The starting design was a 124-residue nanobody (VHH) directed against an RNase H type-1 domain-containing protein from Trifolium. All structures and outcomes described here were computed, so they are predictions of binding and not measurements. Residues are numbered sequentially along each chain, without an antibody numbering scheme.

Target sequence: MLVFWPRPSEDQVALNVDGSSYGNHGPAGYGGLIRNRQGLWISGFSGHINHADSLEAELLAIMHGLMLVWDYGYPNVSCISDCKNALRLIDLEPIFQPPKYIAIINAIQELISRDWNVSFVHTYREANQCADFMAKLGTKSMNNCFEIFTDIFLEPPTDLTSLLESDAEGTGYSRTNWTKARFCLGSCF

Starting nanobody: QVQLQQSGGGLVQAGGSLRLSCAASGRGFSRRSMGWFRQAPGKEREFVGGIDGFGSSPTYADSVRGRFTISRDDAKATVYLQMNSLKPEDTAVYYCATTFLSDFYWDEDFYAIWGQGTQVTVSS

Here is the predicted structure of the unmutated complex.
Amino acid sequence: MLVFWPRPSEDQVALNVDGSSYGNHGPAGYGGLIRNRQGLWISGFSGHINHADSLEAELLAIMHGLMLVWDYGYPNVSCISDCKNALRLIDLEPIFQPPKYIAIINAIQELISRDWNVSFVHTYREANQCADFMAKLGTKSMNNCFEIFTDIFLEPPTDLTSLLESDAEGTGYSRTNWTKARFCLGSCF
Amino acid sequence: QVQLQQSGGGLVQAGGSLRLSCAASGRGFSRRSMGWFRQAPGKEREFVGGIDGFGSSPTYADSVRGRFTISRDDAKATVYLQMNSLKPEDTAVYYCATTFLSDFYWDEDFYAIWGQGTQVTVSS
């Protein structure tokens, strides 16, 4: 099955986000990028946290990504994540929210509630490689620090150039998930 | 918060029809995607069909295509599952579920909010 970068609608920007973690309480990173419909880089971010699980990293990526788009003043955003569990947690009723993630979830929900239009899209990891790169860059950036910090990228890292071009051209990426073959256009296998 | 209340269901003879309803209450029903799932005794829950928040053409699992129809009434905040030509194999608890994602998904893990379930029993 082929998967593609989920191109935003004409009036939206695309926010791709991802988290990266070395285990349950190890070094973690979060990152993402903002692109227009043509795939042109608007901005990106990469962040580090000394101790987090993978789900925390994914939620932080969503939170910081939405903050960045809001700061740019874009009124319409498609937030694209490859983490089903993070997306589901944001939609949970408060009584079902795991205590560990409540603060991050509340911050994300506050961002969604502002005067703009946020939609959420699930993608597969193979079509989210640019965000994966940005998250991994964050994981590697502070090996011996107990701080959280986020770097903003006005220009794309040079190593992303070919991936950015690939997404902008509409390149398909191979995936062998048998259940995913039933998702594309609602009529796939 | 969105909450789902199911109704309909019951006992029906093979070849018969039933209509299930899934009524939403609370904030934010508009533009949410909906999925129908079912679970037969001793089996895993499976996707039956789904409809996006705009009421675009629904999609169905192969086992029910041509027999089941999903529709949406935004004025009543309700999604329906019309089940025709019912077979004993359709016997299950039927669930509706919703997500804030732009599309519906076959994987139940995408859905944070679920109805309480409705029993459908098809006798031979």

The nanobody sat across a helix and a strand of the target, mainly through CDR3. Its Phe100 lay against target Leu87, Ile90, Asp91 and Phe120 and formed a backbone hydrogen bond to Asp91. Beside it, Leu101 met Leu87 and Phe120, and Ser102 hydrogen-bonded to the Phe120 backbone. Further along the loop, Tyr105 and Phe110 contacted target His122, Asp109 and Phe110 rested against Lys84, and Ala112 met Asp91 and Leu92. Salt bridges joined binder Asp107 to Lys84 and CDR1 Arg32 to Asp91, while framework Gln1 touched target Glu93 and Pro94.

## Design 1

F100V in CDR3 gave a poorer predicted binder than the starting design. Valine kept the backbone hydrogen bond and the contacts with target Asp91 and Phe120, but did not reach Leu87 or Ile90. The nanobody shifted, bringing its Arg31 against target Ser119 while losing the Asp107–Lys84 salt bridge and the Ala112–Leu92 contact. In this background, the smaller side chain probably left the hydrophobic patch less well covered.

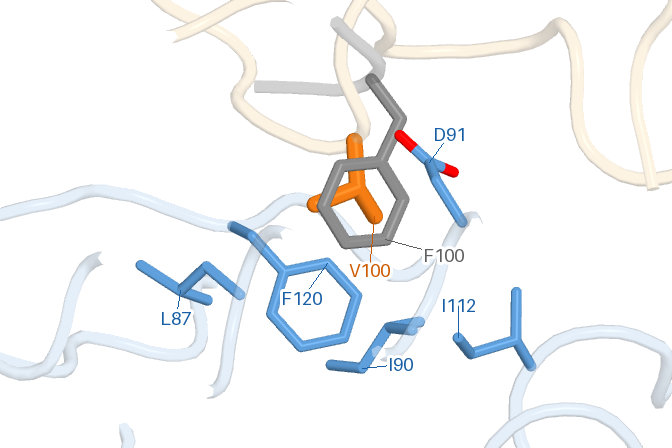
F100V, with the old side chain in gray, the new one in orange, and target Leu87, Ile90, Asp91, Ile112 and Phe120 in blue. In every panel, a dashed line is a polar contact in that particular model; the text follows the consensus of the predictions, so the two can differ.

## Design 2

The CDR3 substitution D103Q was predicted to be tolerated, leaving the design about level. Neither side chain made a steady contact with the target, which may explain why the charge mattered little. Neighboring Ser102 lost one of its hydrogen bonds to the target Phe120 backbone, and the substitution was not retained.

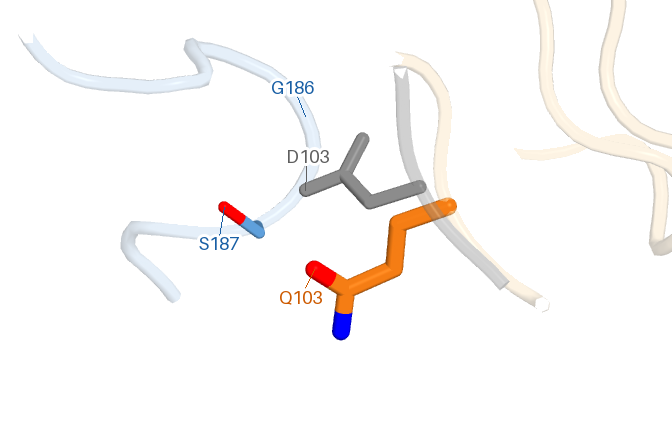
D103Q, shown with target Gly186 and Ser187.

## Design 3

With F104H, also in CDR3, predicted affinity decreased. Phenylalanine had no stable partner, whereas histidine settled against target His122. The pose moved, and binder Arg31, Phe54 and Asp103 gained contacts with target Asn117, Ser119 and Val121, respectively. However, Phe100 lost both its contact with Ile90 and its backbone hydrogen bond to Asp91, so the gains along the strand may not have offset the looser hold on the helix.

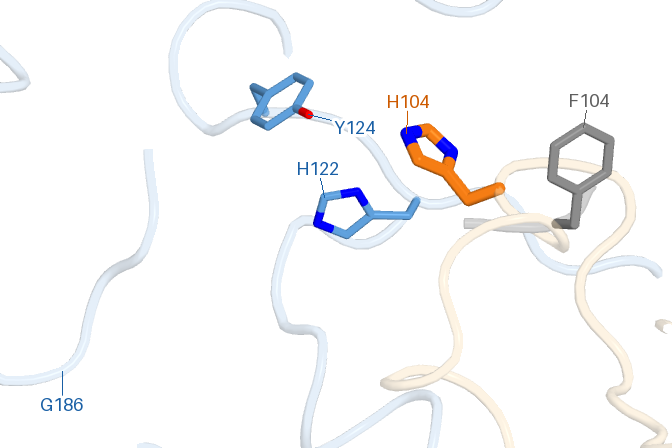
F104H, shown with target His122, Tyr124 and Gly186.

## Design 4

P58I/F100A, spanning CDR2 and CDR3, was predicted to be severely damaging. The complex could not be modelled reliably. Alanine removed the ring that had covered target Leu87, Ile90 and Phe120, a plausible cause. Pro58 had no steady target contact but may have shaped its loop, and the two effects could not be separated.

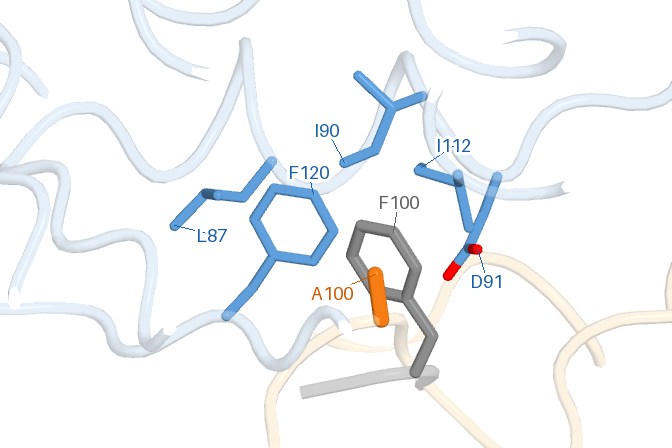
F100A, shown with target Leu87, Ile90, Asp91, Ile112 and Phe120.

## Design 5

L101V in CDR3 left predicted affinity essentially unchanged. Valine still touched target Leu87 but no longer Phe120. As the nanobody repositioned, its Phe54, Phe100 and Phe104 met target Ser119, Ile112 and Tyr124, respectively. Phe100 gave up Ile90 and its hydrogen bond to Asp91, and Ala112 left Leu92. These exchanges appeared to balance, and the starting sequence remained the working design.

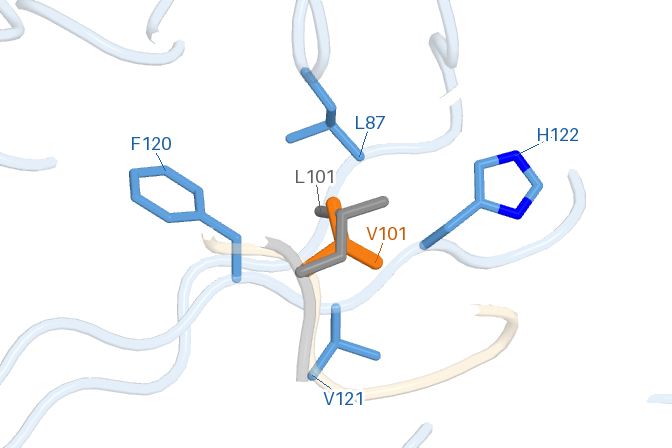
L101V, shown with target Leu87, Phe120, Val121 and His122.

## Design 6

The CDR3 pair F100V/F110W produced a better predicted binder and became the working design. Val100 contacted target Leu87 and Phe120 and kept the backbone hydrogen bond to Asp91, while Trp110 lay against Lys84 and His122, as phenylalanine had. The pose shifted, bringing CDR1 Arg27 onto target Ser113 and Arg31 onto Val118 and Ser119, at the expense of the Asp107–Lys84 and Ala112–Leu92 contacts.

Because F100V alone had lowered predicted affinity, the comparison with design 1 credited the gain to tryptophan, at least alongside Val100. Its larger ring may have covered the lysine chain and histidine ring more fully.

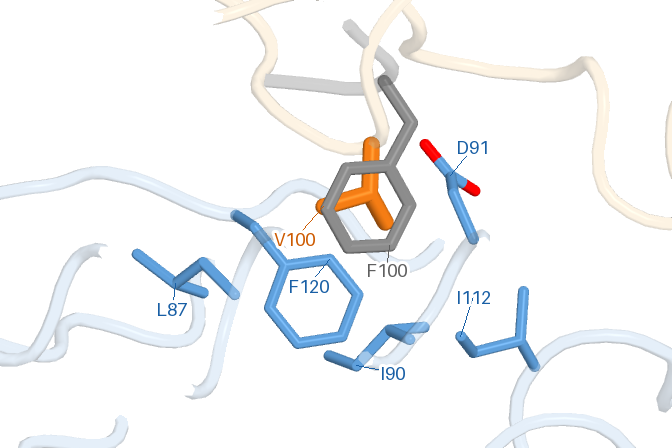
F100V, shown with target Leu87, Ile90, Asp91, Ile112 and Phe120.

## Design 7

F104I was predicted to be advantageous and was carried forward. In the working design, binder Phe104 had rested against target Gly186, whereas isoleucine made no steady contact, so the contacts did not explain the gain. Together with the histidine result, this hinted that a smaller aliphatic residue suited the loop better than a ring.

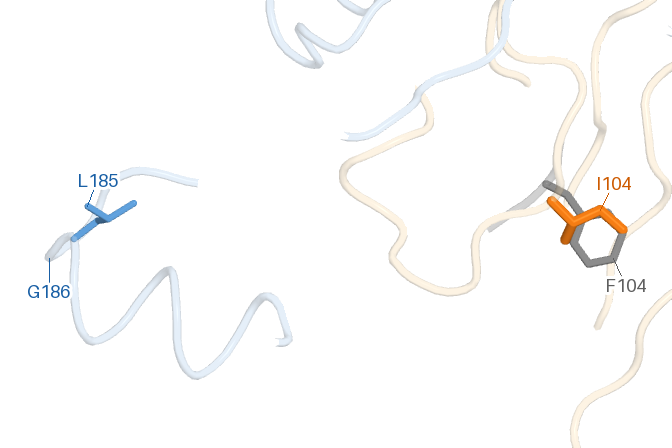
F104I, shown with target Leu185 and Gly186.

## Design 8

Predicted affinity decreased sharply with D109R/Y111Q in CDR3. No dependable binding arrangement emerged. In the working design, Asp109 had formed a salt bridge with target Lys84 and a backbone hydrogen bond to Arg88, which Tyr111 only grazed. Placing arginine beside two basic residues probably turned attraction into repulsion, although the loss of the tyrosine may also have contributed.

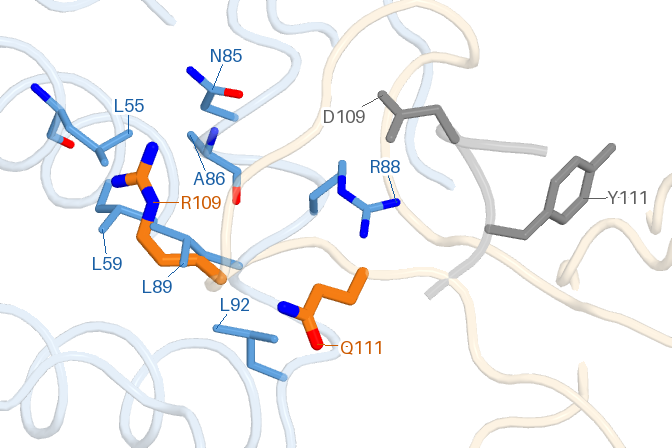
D109R/Y111Q laid onto the earlier design's pose, shown with target Leu55, Leu59, Asn85, Ala86, Arg88, Leu89 and Leu92.

## Design 9

F54S in CDR2 made the nanobody a poorer predicted binder. The phenyl ring had lain against target Gln12 and Ser119, and serine engaged neither. Although both target residues are polar, they seemed to offer a useful surface for a broad nonpolar side chain.

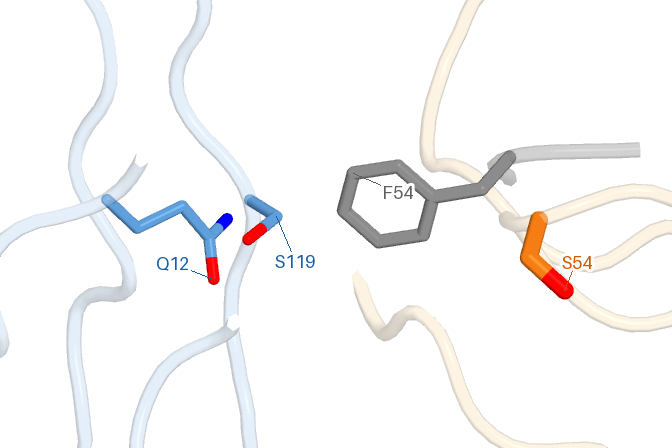
F54S, shown with target Gln12 and Ser119.

## Design 10

V100Y/S102Y in CDR3 caused a large decrease in predicted affinity. The nanobody could not be placed with confidence. Val100 had touched target Phe120 and bonded to Asp91, while Ser102 had hydrogen-bonded to the Phe120 backbone. Since position 100 had earlier accommodated phenylalanine, bulk there was an incomplete explanation. Its new hydroxyl, or crowding at position 102, may have been responsible, but neither substitution was tested alone.

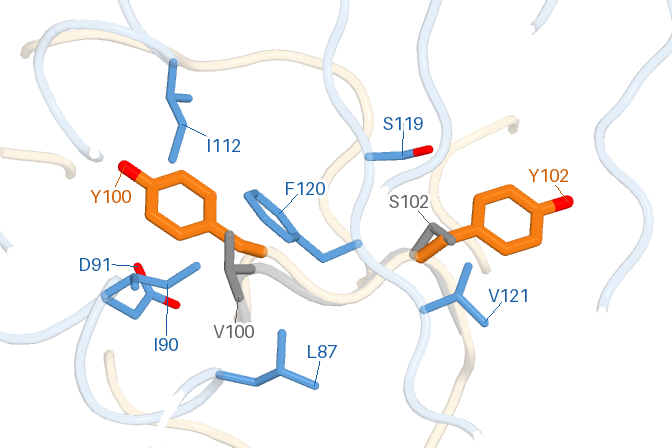
V100Y/S102Y, shown with target Leu87, Ile90, Asp91, Ile112, Ser119, Phe120 and Val121.

## Design 11

Y111M in CDR3 was predicted to be damaging. Methionine lost the tyrosine's marginal contact with target Arg88. Binder Trp110 gained contacts with Leu87 and Arg88, while Arg31 lost Asn117. These changes did not clearly account for the outcome, and the tyrosine may instead have supported the shape of the loop.

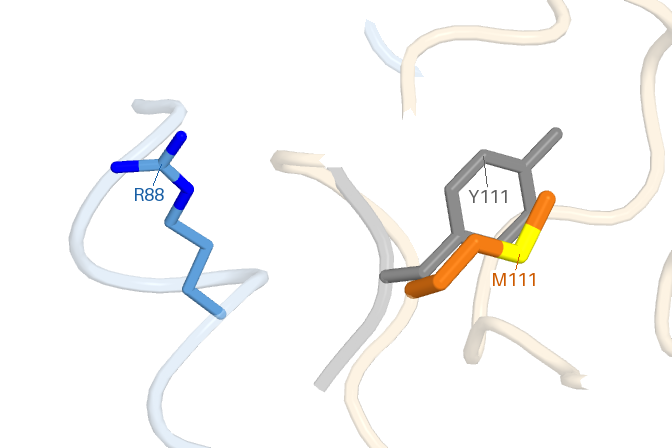
Y111M, shown with target Arg88.

## Design 12

Combining F54Y in CDR2 with Y105F in CDR3 decreased predicted affinity. Tyr54 hydrogen-bonded to target Gln12 and Ser119, where phenylalanine had made nonpolar contact, and Phe105 lost the tyrosine's faint contact with His122. New hydrogen bonds may not repay the cost of removing water from polar groups, but the decrease could not be assigned to either substitution.

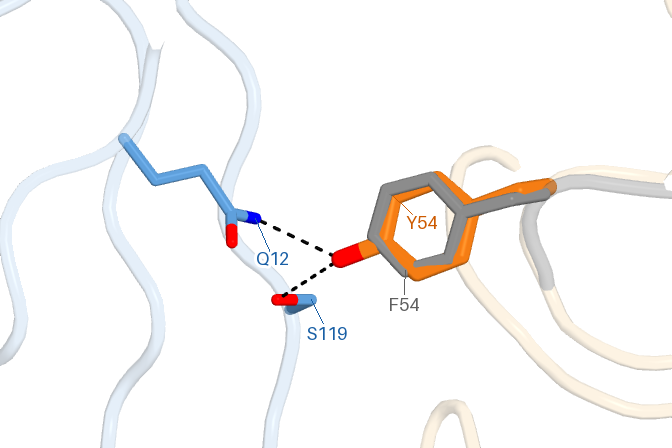
F54Y, shown with target Gln12 and Ser119.

## Design 13

R32Y in CDR1 yielded a far poorer predicted binder. Arginine had formed a salt bridge with target Asp91, which tyrosine merely brushed, and a new contact between binder Val100 and Asp91 did not compensate. This single substitution suggested that pairing the carboxylate with a positive charge was central to the interface.

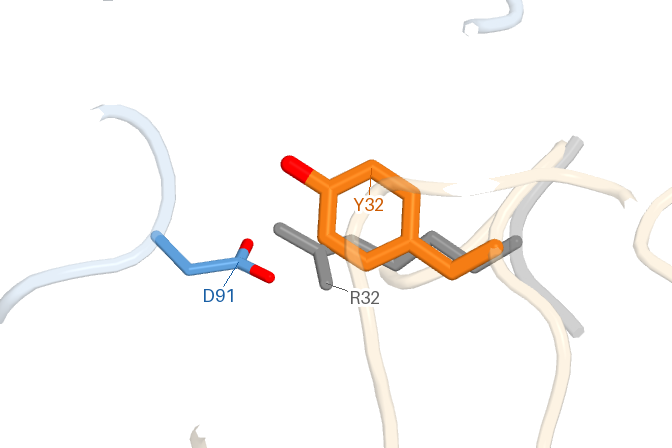
R32Y, shown with target Asp91.

## Design 14

S30N/L101G, in CDR1 and CDR3, was predicted to be strongly damaging. Asn30 gained a hydrogen bond to target Asn117, which serine had only skimmed. Leu101, however, had spanned target Leu87, Phe120, Val121 and His122, and glycine kept just a trace of contact with Phe120. Binder Ala112 also lost Asp91. Removal of the hydrophobic side chain was the likelier cause, consistent with the earlier tolerance of valine, though it was not tested separately.

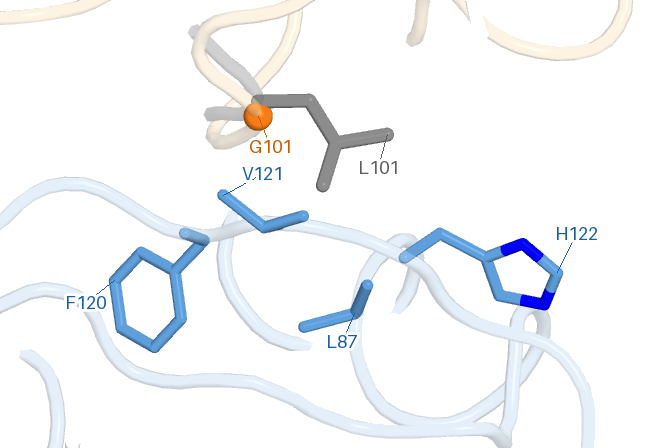
L101G, shown with target Leu87, Phe120, Val121 and His122.

## Design 15

Predicted affinity increased with A112V in CDR3, and the substitution was retained. Alanine had contacted only target Asp91, whereas valine also reached Arg88 and Leu92. The added methyl groups probably filled space against the leucine and the aliphatic part of the arginine.

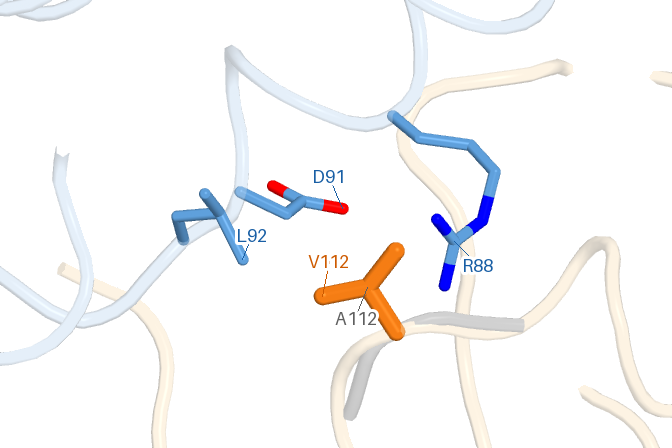
A112V, shown with target Arg88, Asp91 and Leu92.

## The final design and the target's preferences

Design 15 was the best overall. It carried F100V/F104I/F110W/A112V and was a far better predicted binder than the starting nanobody, with a confidently modelled interface.

Final nanobody: QVQLQQSGGGLVQAGGSLRLSCAASGRGFSRRSMGWFRQAPGKEREFVGGIDGFGSSPTYADSVRGRFTISRDDAKATVYLQMNSLKPEDTAVYYCATTVLSDIYWDEDWYVIWGQGTQVTVSS

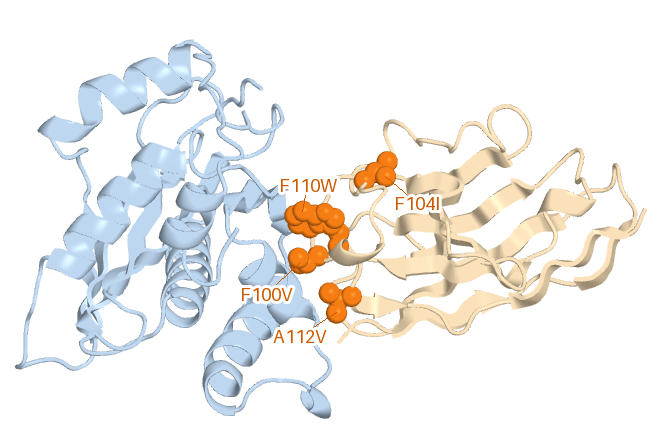
The final complex, with the target in pale blue, the binder in pale orange, and side chains that differ from the start as orange spheres.

The predictions favored a hydrophobic center covering target Leu87 and Phe120, supplied by binder Val100 and Leu101, with the small Ser102 bonded to the strand backbone alongside. Valine at position 100 was favored only in the company of Trp110, whose large ring met target Lys84 and His122. Around this center, they favored complementary charges, with binder Arg32 facing Asp91 and Asp109 facing Lys84. They also favored valine at position 112 against Arg88 and Leu92, and phenylalanine at 54 against Ser119. Isoleucine at 104 and tyrosine at 111 were preferred despite making little direct contact.

The predictions argued against replacing Arg32 with tyrosine, Phe54 with serine, Tyr111 with methionine, or residue 104 with histidine. On the less certain evidence of paired substitutions, they also disfavored a positive charge at 109, very small residues at 100 or 101, and tyrosines at 100 and 102 together.